# Nanobody designs against a PTS sugar transporter subunit IIA

The target is PTS sugar transporter subunit IIA from Eisenbacteria bacterium.

Target sequence: MTAMTLGTAPIGYDLSLCIPNLKAKGKESALAEMVSAAHLAGAIREPDLLLELLRVRERVGSTALGKGVAIPSARSVTVLAPRLVLGRTARGIEWGAADGHPVTLIFMALAPGEWREEAFHGLIARAAAVARLQRNRHRLLSAPSPEAVAEVLRGASA

Starting nanobody, numbered sequentially along the chain: QVQLVESGGGLVQAGGSLRLSCTASGRTSDRYFSAWFRQAPGKERDRVSAIDLDDGSTWYHDSVKGRFTISRDNAKNTVYLQMNSLKPEDTAVYYCAALDWSLIPPYGPEFYWGQGTQVTVSS

All structures and outcomes here are computed by a structural model, and although plausible, none has been checked by measurement.

## The CDR loops and the region of target K67

The first design swaps I to N at position 104 of the binder, a CDR3 residue with no consistent target contact. It comes out behind the starting nanobody in the prediction. No reliable binding pose emerges, so contacts cannot explain the result, though isoleucine may help shape the loop.

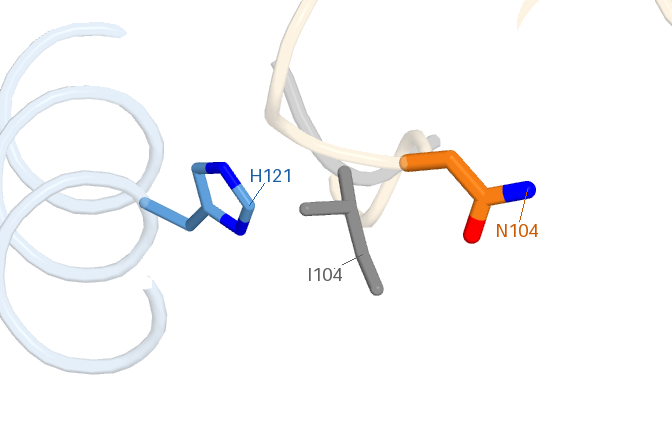
I to N at position 104 near target H121, with the old side chain gray, the new one orange and the target blue. The close-ups each come from a single predicted structure, whose polar contacts are dashed; the text follows the consensus of the predictions, so the two can differ.

In CDR2, D to P at position 52 replaces an aspartate that forms a salt bridge with target K67. The modelled interaction gets much weaker, and the binder has no well-defined placement. Proline cannot pair with lysine and also restricts the backbone, either of which could be responsible.

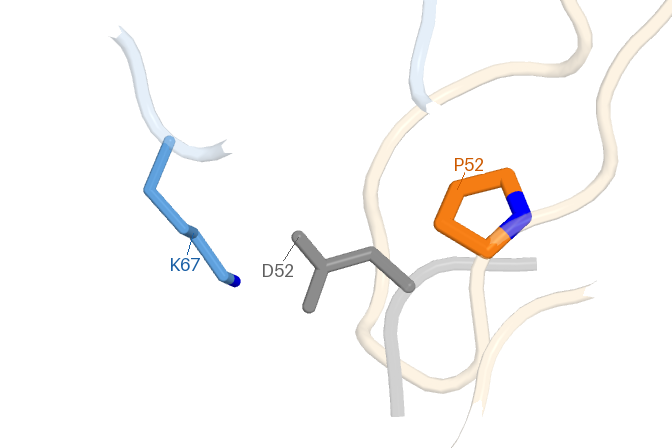
D to P at position 52, with target K67.

The swap Y to P at position 32 alters a CDR1 residue that hydrogen bonds to the backbone of target L65 and rests against K67. This is predicted to stabilize the complex, and the design becomes the baseline. P32 keeps the K67 contact without the hydrogen bond. In the framework, binder F37 meets target A98, while binder R47 trades its hydrogen bond to the A98 backbone for a salt bridge with target E94. The benefit may lie in this rearrangement.

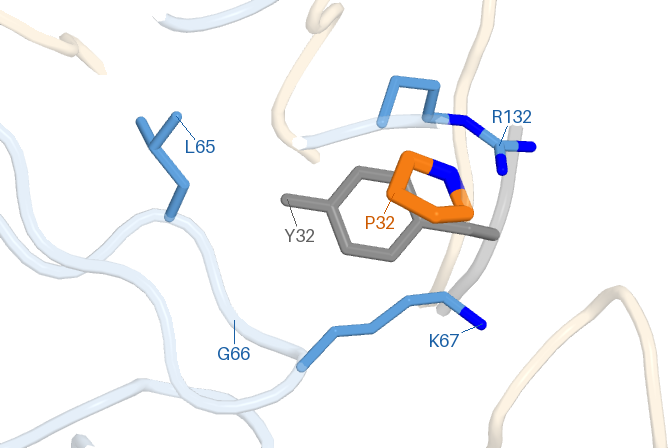
Y to P at position 32, with target L65, G66, K67 and R132.

Binder A50, in CDR2, sits against target D99. With A to S at position 50, the nanobody is expected to be a much weaker binder than the baseline. The model cannot settle on a pose. One possibility is that the added hydroxyl is buried without a hydrogen-bonding partner.

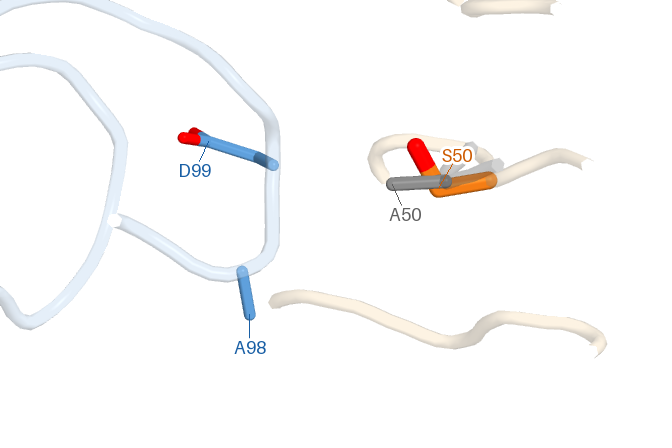
A to S at position 50, with target A98 and D99.

## CDR3 and the target helices

The next swap is W to Y at position 101. The tryptophan hydrogen bonds to the backbone of target L65 and lies against L65, G66, K67, V69, A131 and R132. The modelled interaction gets weaker. Tyrosine bonds to the L65 and G66 backbone but packs only against L65 and R132, and binder D54 loses a salt bridge to target R132. The smaller ring probably fills this site between loop and helix less completely.

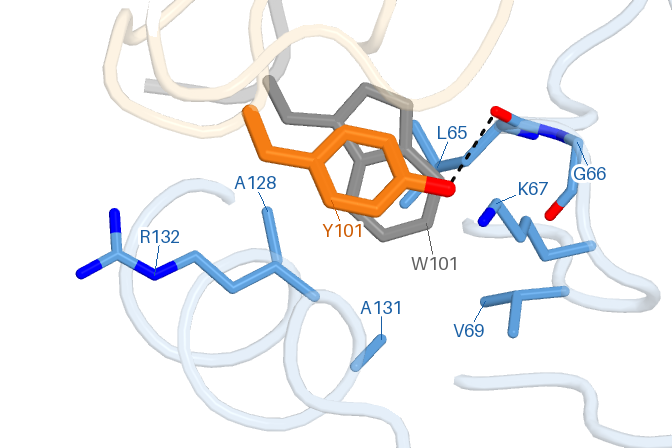
W to Y at position 101, with target L65, G66, K67, V69, A128, A131 and R132.

Binder Y107 hydrogen bonds to target E117, contacts E117 and F120, and bonds to R57 through its own backbone. Swapping Y to W at position 107 leaves the prediction essentially unchanged, and the baseline stays. W107 retains only the backbone bond, while binder P106 picks up target F120. The tyrosine side chain therefore seems dispensable.

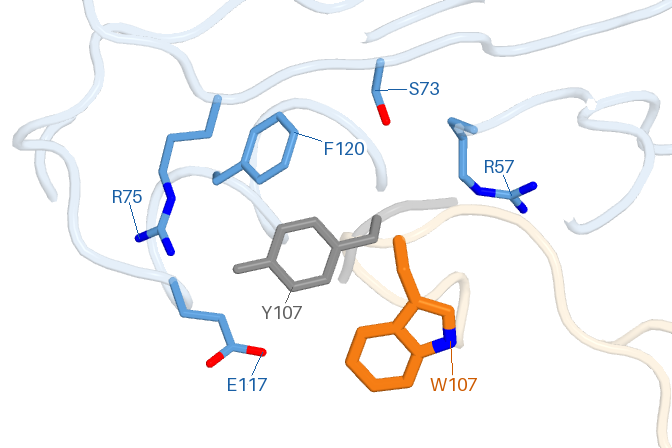
Y to W at position 107, with target R57, S73, R75, E117 and F120.

One design combines L to R at position 103, P to S at position 105 and Y to K at position 107. Beforehand, L103 has no lasting target contact, P105 grazes target H121, and Y107 engages R57, E117 and F120. The combination comes out ahead in the prediction, and all three swaps enter the baseline. R103 remains unengaged, S105 brushes H121 and I124, and K107 keeps the backbone bond to R57. Binder I104 now reaches target A128, and binder P106 gains F120 and a backbone bond to R57. The loop may be better seated, but no single swap can be credited.

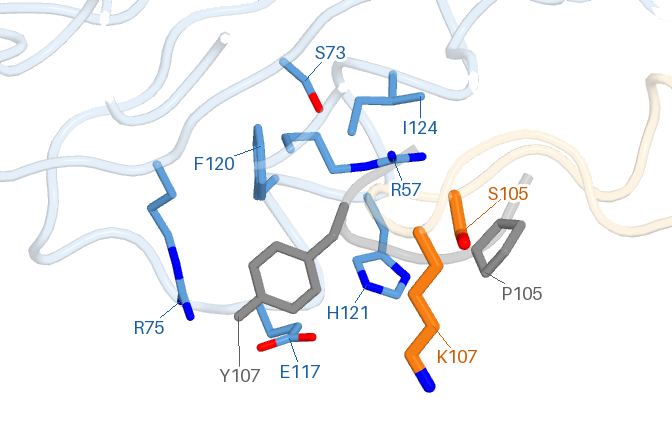
Y to K at position 107 and P to S at position 105, with target R57, S73, R75, E117, F120, H121 and I124.

## The target loops around D99 and L65

A to Y at position 50 puts a large ring where alanine touches target D99. The swap is predicted to destabilize the complex severely, and no dependable pose is found. Together with the serine result, this suggests a tight site that tolerates neither added bulk nor a hydroxyl.

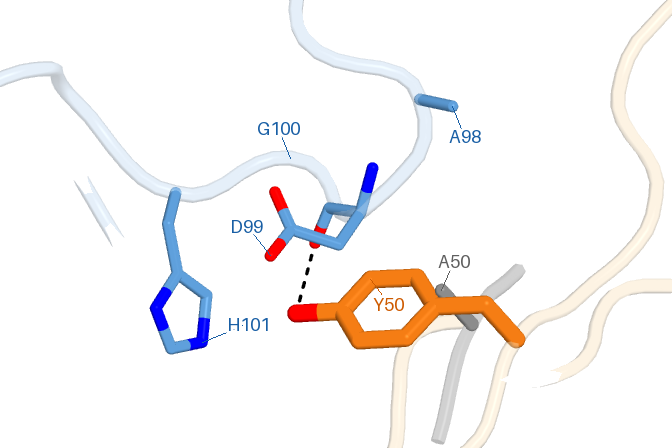
A to Y at position 50, with target A98, D99, G100 and H101.

P to Y at position 32 restores the original residue in place of the proline lying on target K67. The modelled interaction gets stronger, and tyrosine is carried forward. Its hydrogen bond to the target L65 backbone returns, as does the bond from binder R47 to the A98 backbone, while the R47 salt bridge to E94 disappears. The preference at position 32 has thus reversed, presumably because of the intervening CDR3 swaps, although the contacts do not show how.

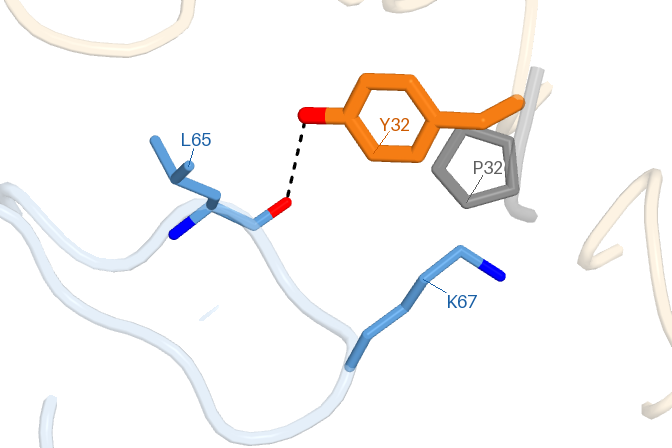
P to Y at position 32, with target L65 and K67.

Binder I104 now nestles against target L65 and A128. The design with I to L at position 104 falls far behind in the prediction. Leucine touches the same residues, so the contacts offer no explanation. Since asparagine was also disfavored, isoleucine's branching next to the backbone may matter as well as its hydrophobicity.

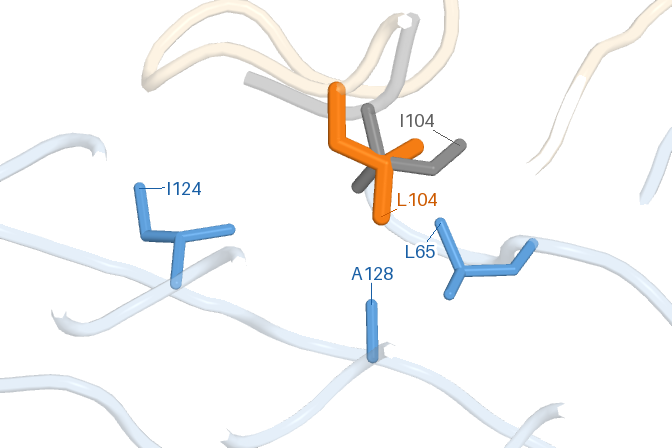
I to L at position 104, with target L65, I124 and A128.

Y to N at position 32 replaces the ring that lies on target K67 and bonds to the L65 backbone. A much weaker binder is expected. N32 still touches K67 and bonds to it through its own backbone, but the L65 bond is gone and binder R47 shifts from target A98 to A97. Proline also lacks the L65 bond and once came out ahead, so that loss is probably only part of the reason.

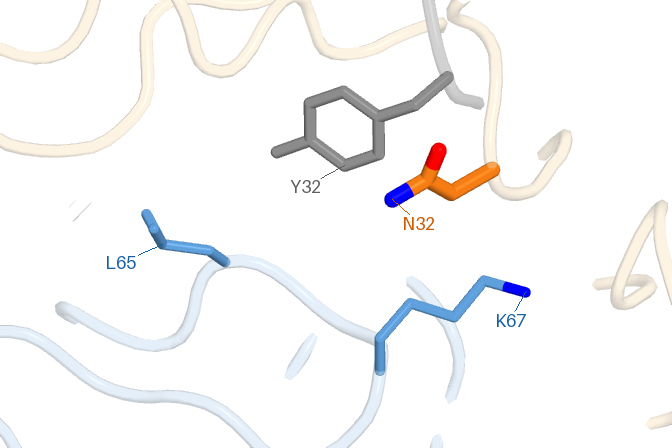
Y to N at position 32, with target L65 and K67.

Another design joins W to Y at position 101, K to D at position 107 and P to M at position 109. In the baseline, W101 contacts target L65, K67 and R132, the K107 backbone bonds to R57, and P109 covers T63, A64 and L65. The modelled interaction gets far weaker, leaving no credible pose. Y101 was unfavorable alone in an earlier baseline and may contribute, but the effects cannot be separated here.

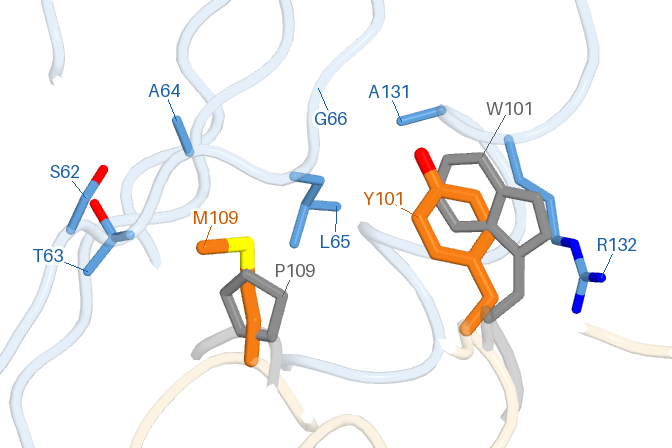
W to Y at position 101 and P to M at position 109, with target S62 through G66, A131 and R132.

Further along CDR3, G to N at position 108, P to D at position 109 and F to Y at position 111 are made together. G108 skims target R57, P109 covers T63 through L65, and F111 rests on A98. These swaps are predicted to destabilize the complex greatly. The binder shifts, with N108 lightly touching R57, G61 and S62, D109 holding no stable contact, and Y111 staying on A98. Binder W101 also leaves target K67. Losing the proline's nonpolar packing is a plausible cause, though it is not isolated.

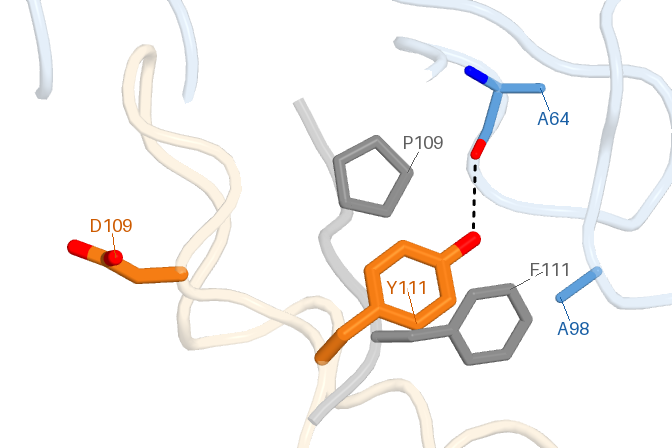
P to D at position 109 and F to Y at position 111, with target A64 and A98 and the old binder overlaid on the new pose.

## CDR1 and the contact near target H121

Binder F33 leans on target A98 and D99. With F to L at position 33, the nanobody is expected to be a stronger binder, and it becomes the baseline. Leucine keeps both contacts. Binder Y32 adds packing against target L65, R47 bonds to the A97 backbone, and W59 reaches D99. The smaller side chain may let its neighbors settle closer to the target.

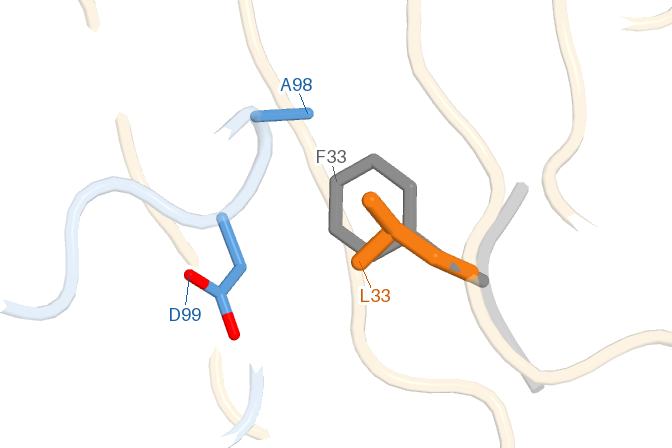
F to L at position 33, with target A98 and D99.

Y to S at position 32 shortens a side chain that now contacts target L65 and K67 and bonds to the L65 backbone. The design comes out far behind in the prediction. Serine only grazes K67 and R132. Binder D30 loses its salt bridge to target R132, although D54 gains one, and binder L33 and R47 lose their contacts with A98. As with asparagine, a small polar residue seems a poor substitute for a ring here.

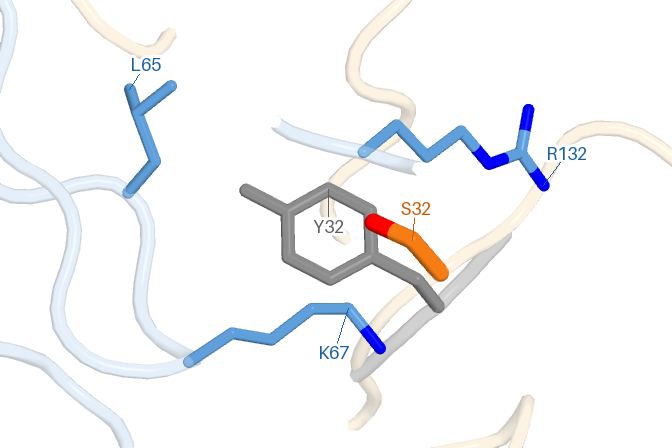
Y to S at position 32, with target L65, K67 and R132.

S to G at position 105 removes a side chain at a position that touches target H121. The modelled interaction is about as strong as before, so serine stays. Glycine makes only glancing contact with H121 and I124, suggesting that the serine side chain contributes little.

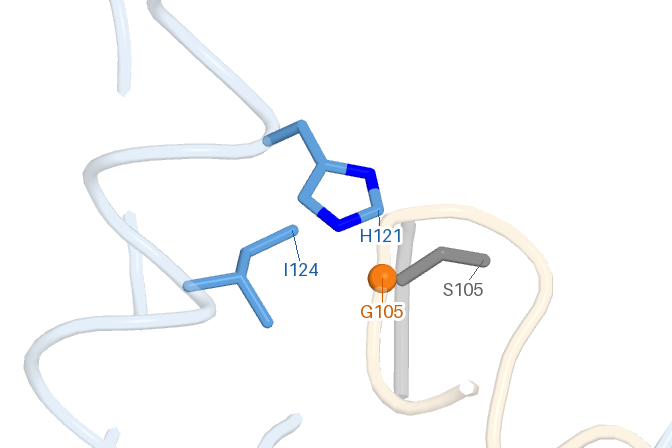
S to G at position 105, with target H121 and I124.

## The whole interface

The best design overall carries F to L at position 33, L to R at position 103, P to S at position 105 and Y to K at position 107. It is expected to be a much stronger binder than the starting nanobody, and its interface is modelled with confidence.

Final sequence: QVQLVESGGGLVQAGGSLRLSCTASGRTSDRYLSAWFRQAPGKERDRVSAIDLDDGSTWYHDSVKGRFTISRDNAKNTVYLQMNSLKPEDTAVYYCAALDWSRISPKGPEFYWGQGTQVTVSS

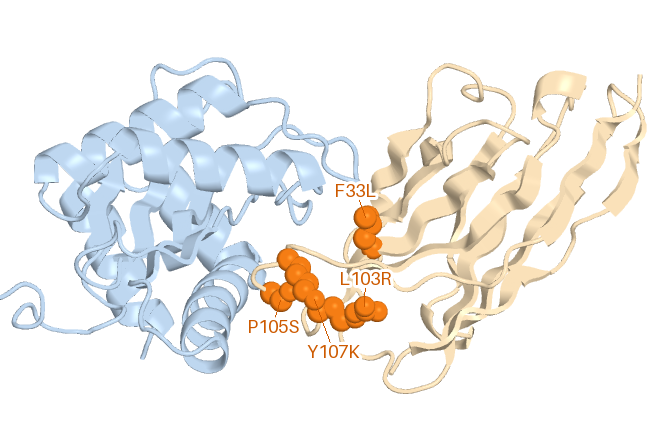
The final complex, with the target pale blue, the binder pale orange and side chains that differ from the start as orange spheres.

The predictions favor a binder that surrounds target L65 and K67 with well-fitted side chains. Binder W101 supplies a broad aromatic ring, I104 a branched hydrophobic group between L65 and A128, and P109 a compact nonpolar contact. Position 32 favors a ring, with tyrosine preferred alongside the final CDR3. Acidic binder residues meet the target's positive charges, D52 and D54 at K67 and D30 at R132, though only D52 was varied.

Around target A98 and D99, the predictions favor leucine over phenylalanine at binder position 33 and alanine at position 50, with R47, W59 and F111 completing the contact. Binder P106 rests on the target helix bearing F120, H121 and I124. Target R57 is held by the backbone of binder positions 106 and 107, and the side chains at 105 and 107 appear to have some latitude.

The predictions disfavor small polar residues at binder position 32, serine or tyrosine at 50, proline at 52, tyrosine at 101, and leucine or asparagine at 104. Replacing P109 also looks risky, although it was changed only in combination with other swaps.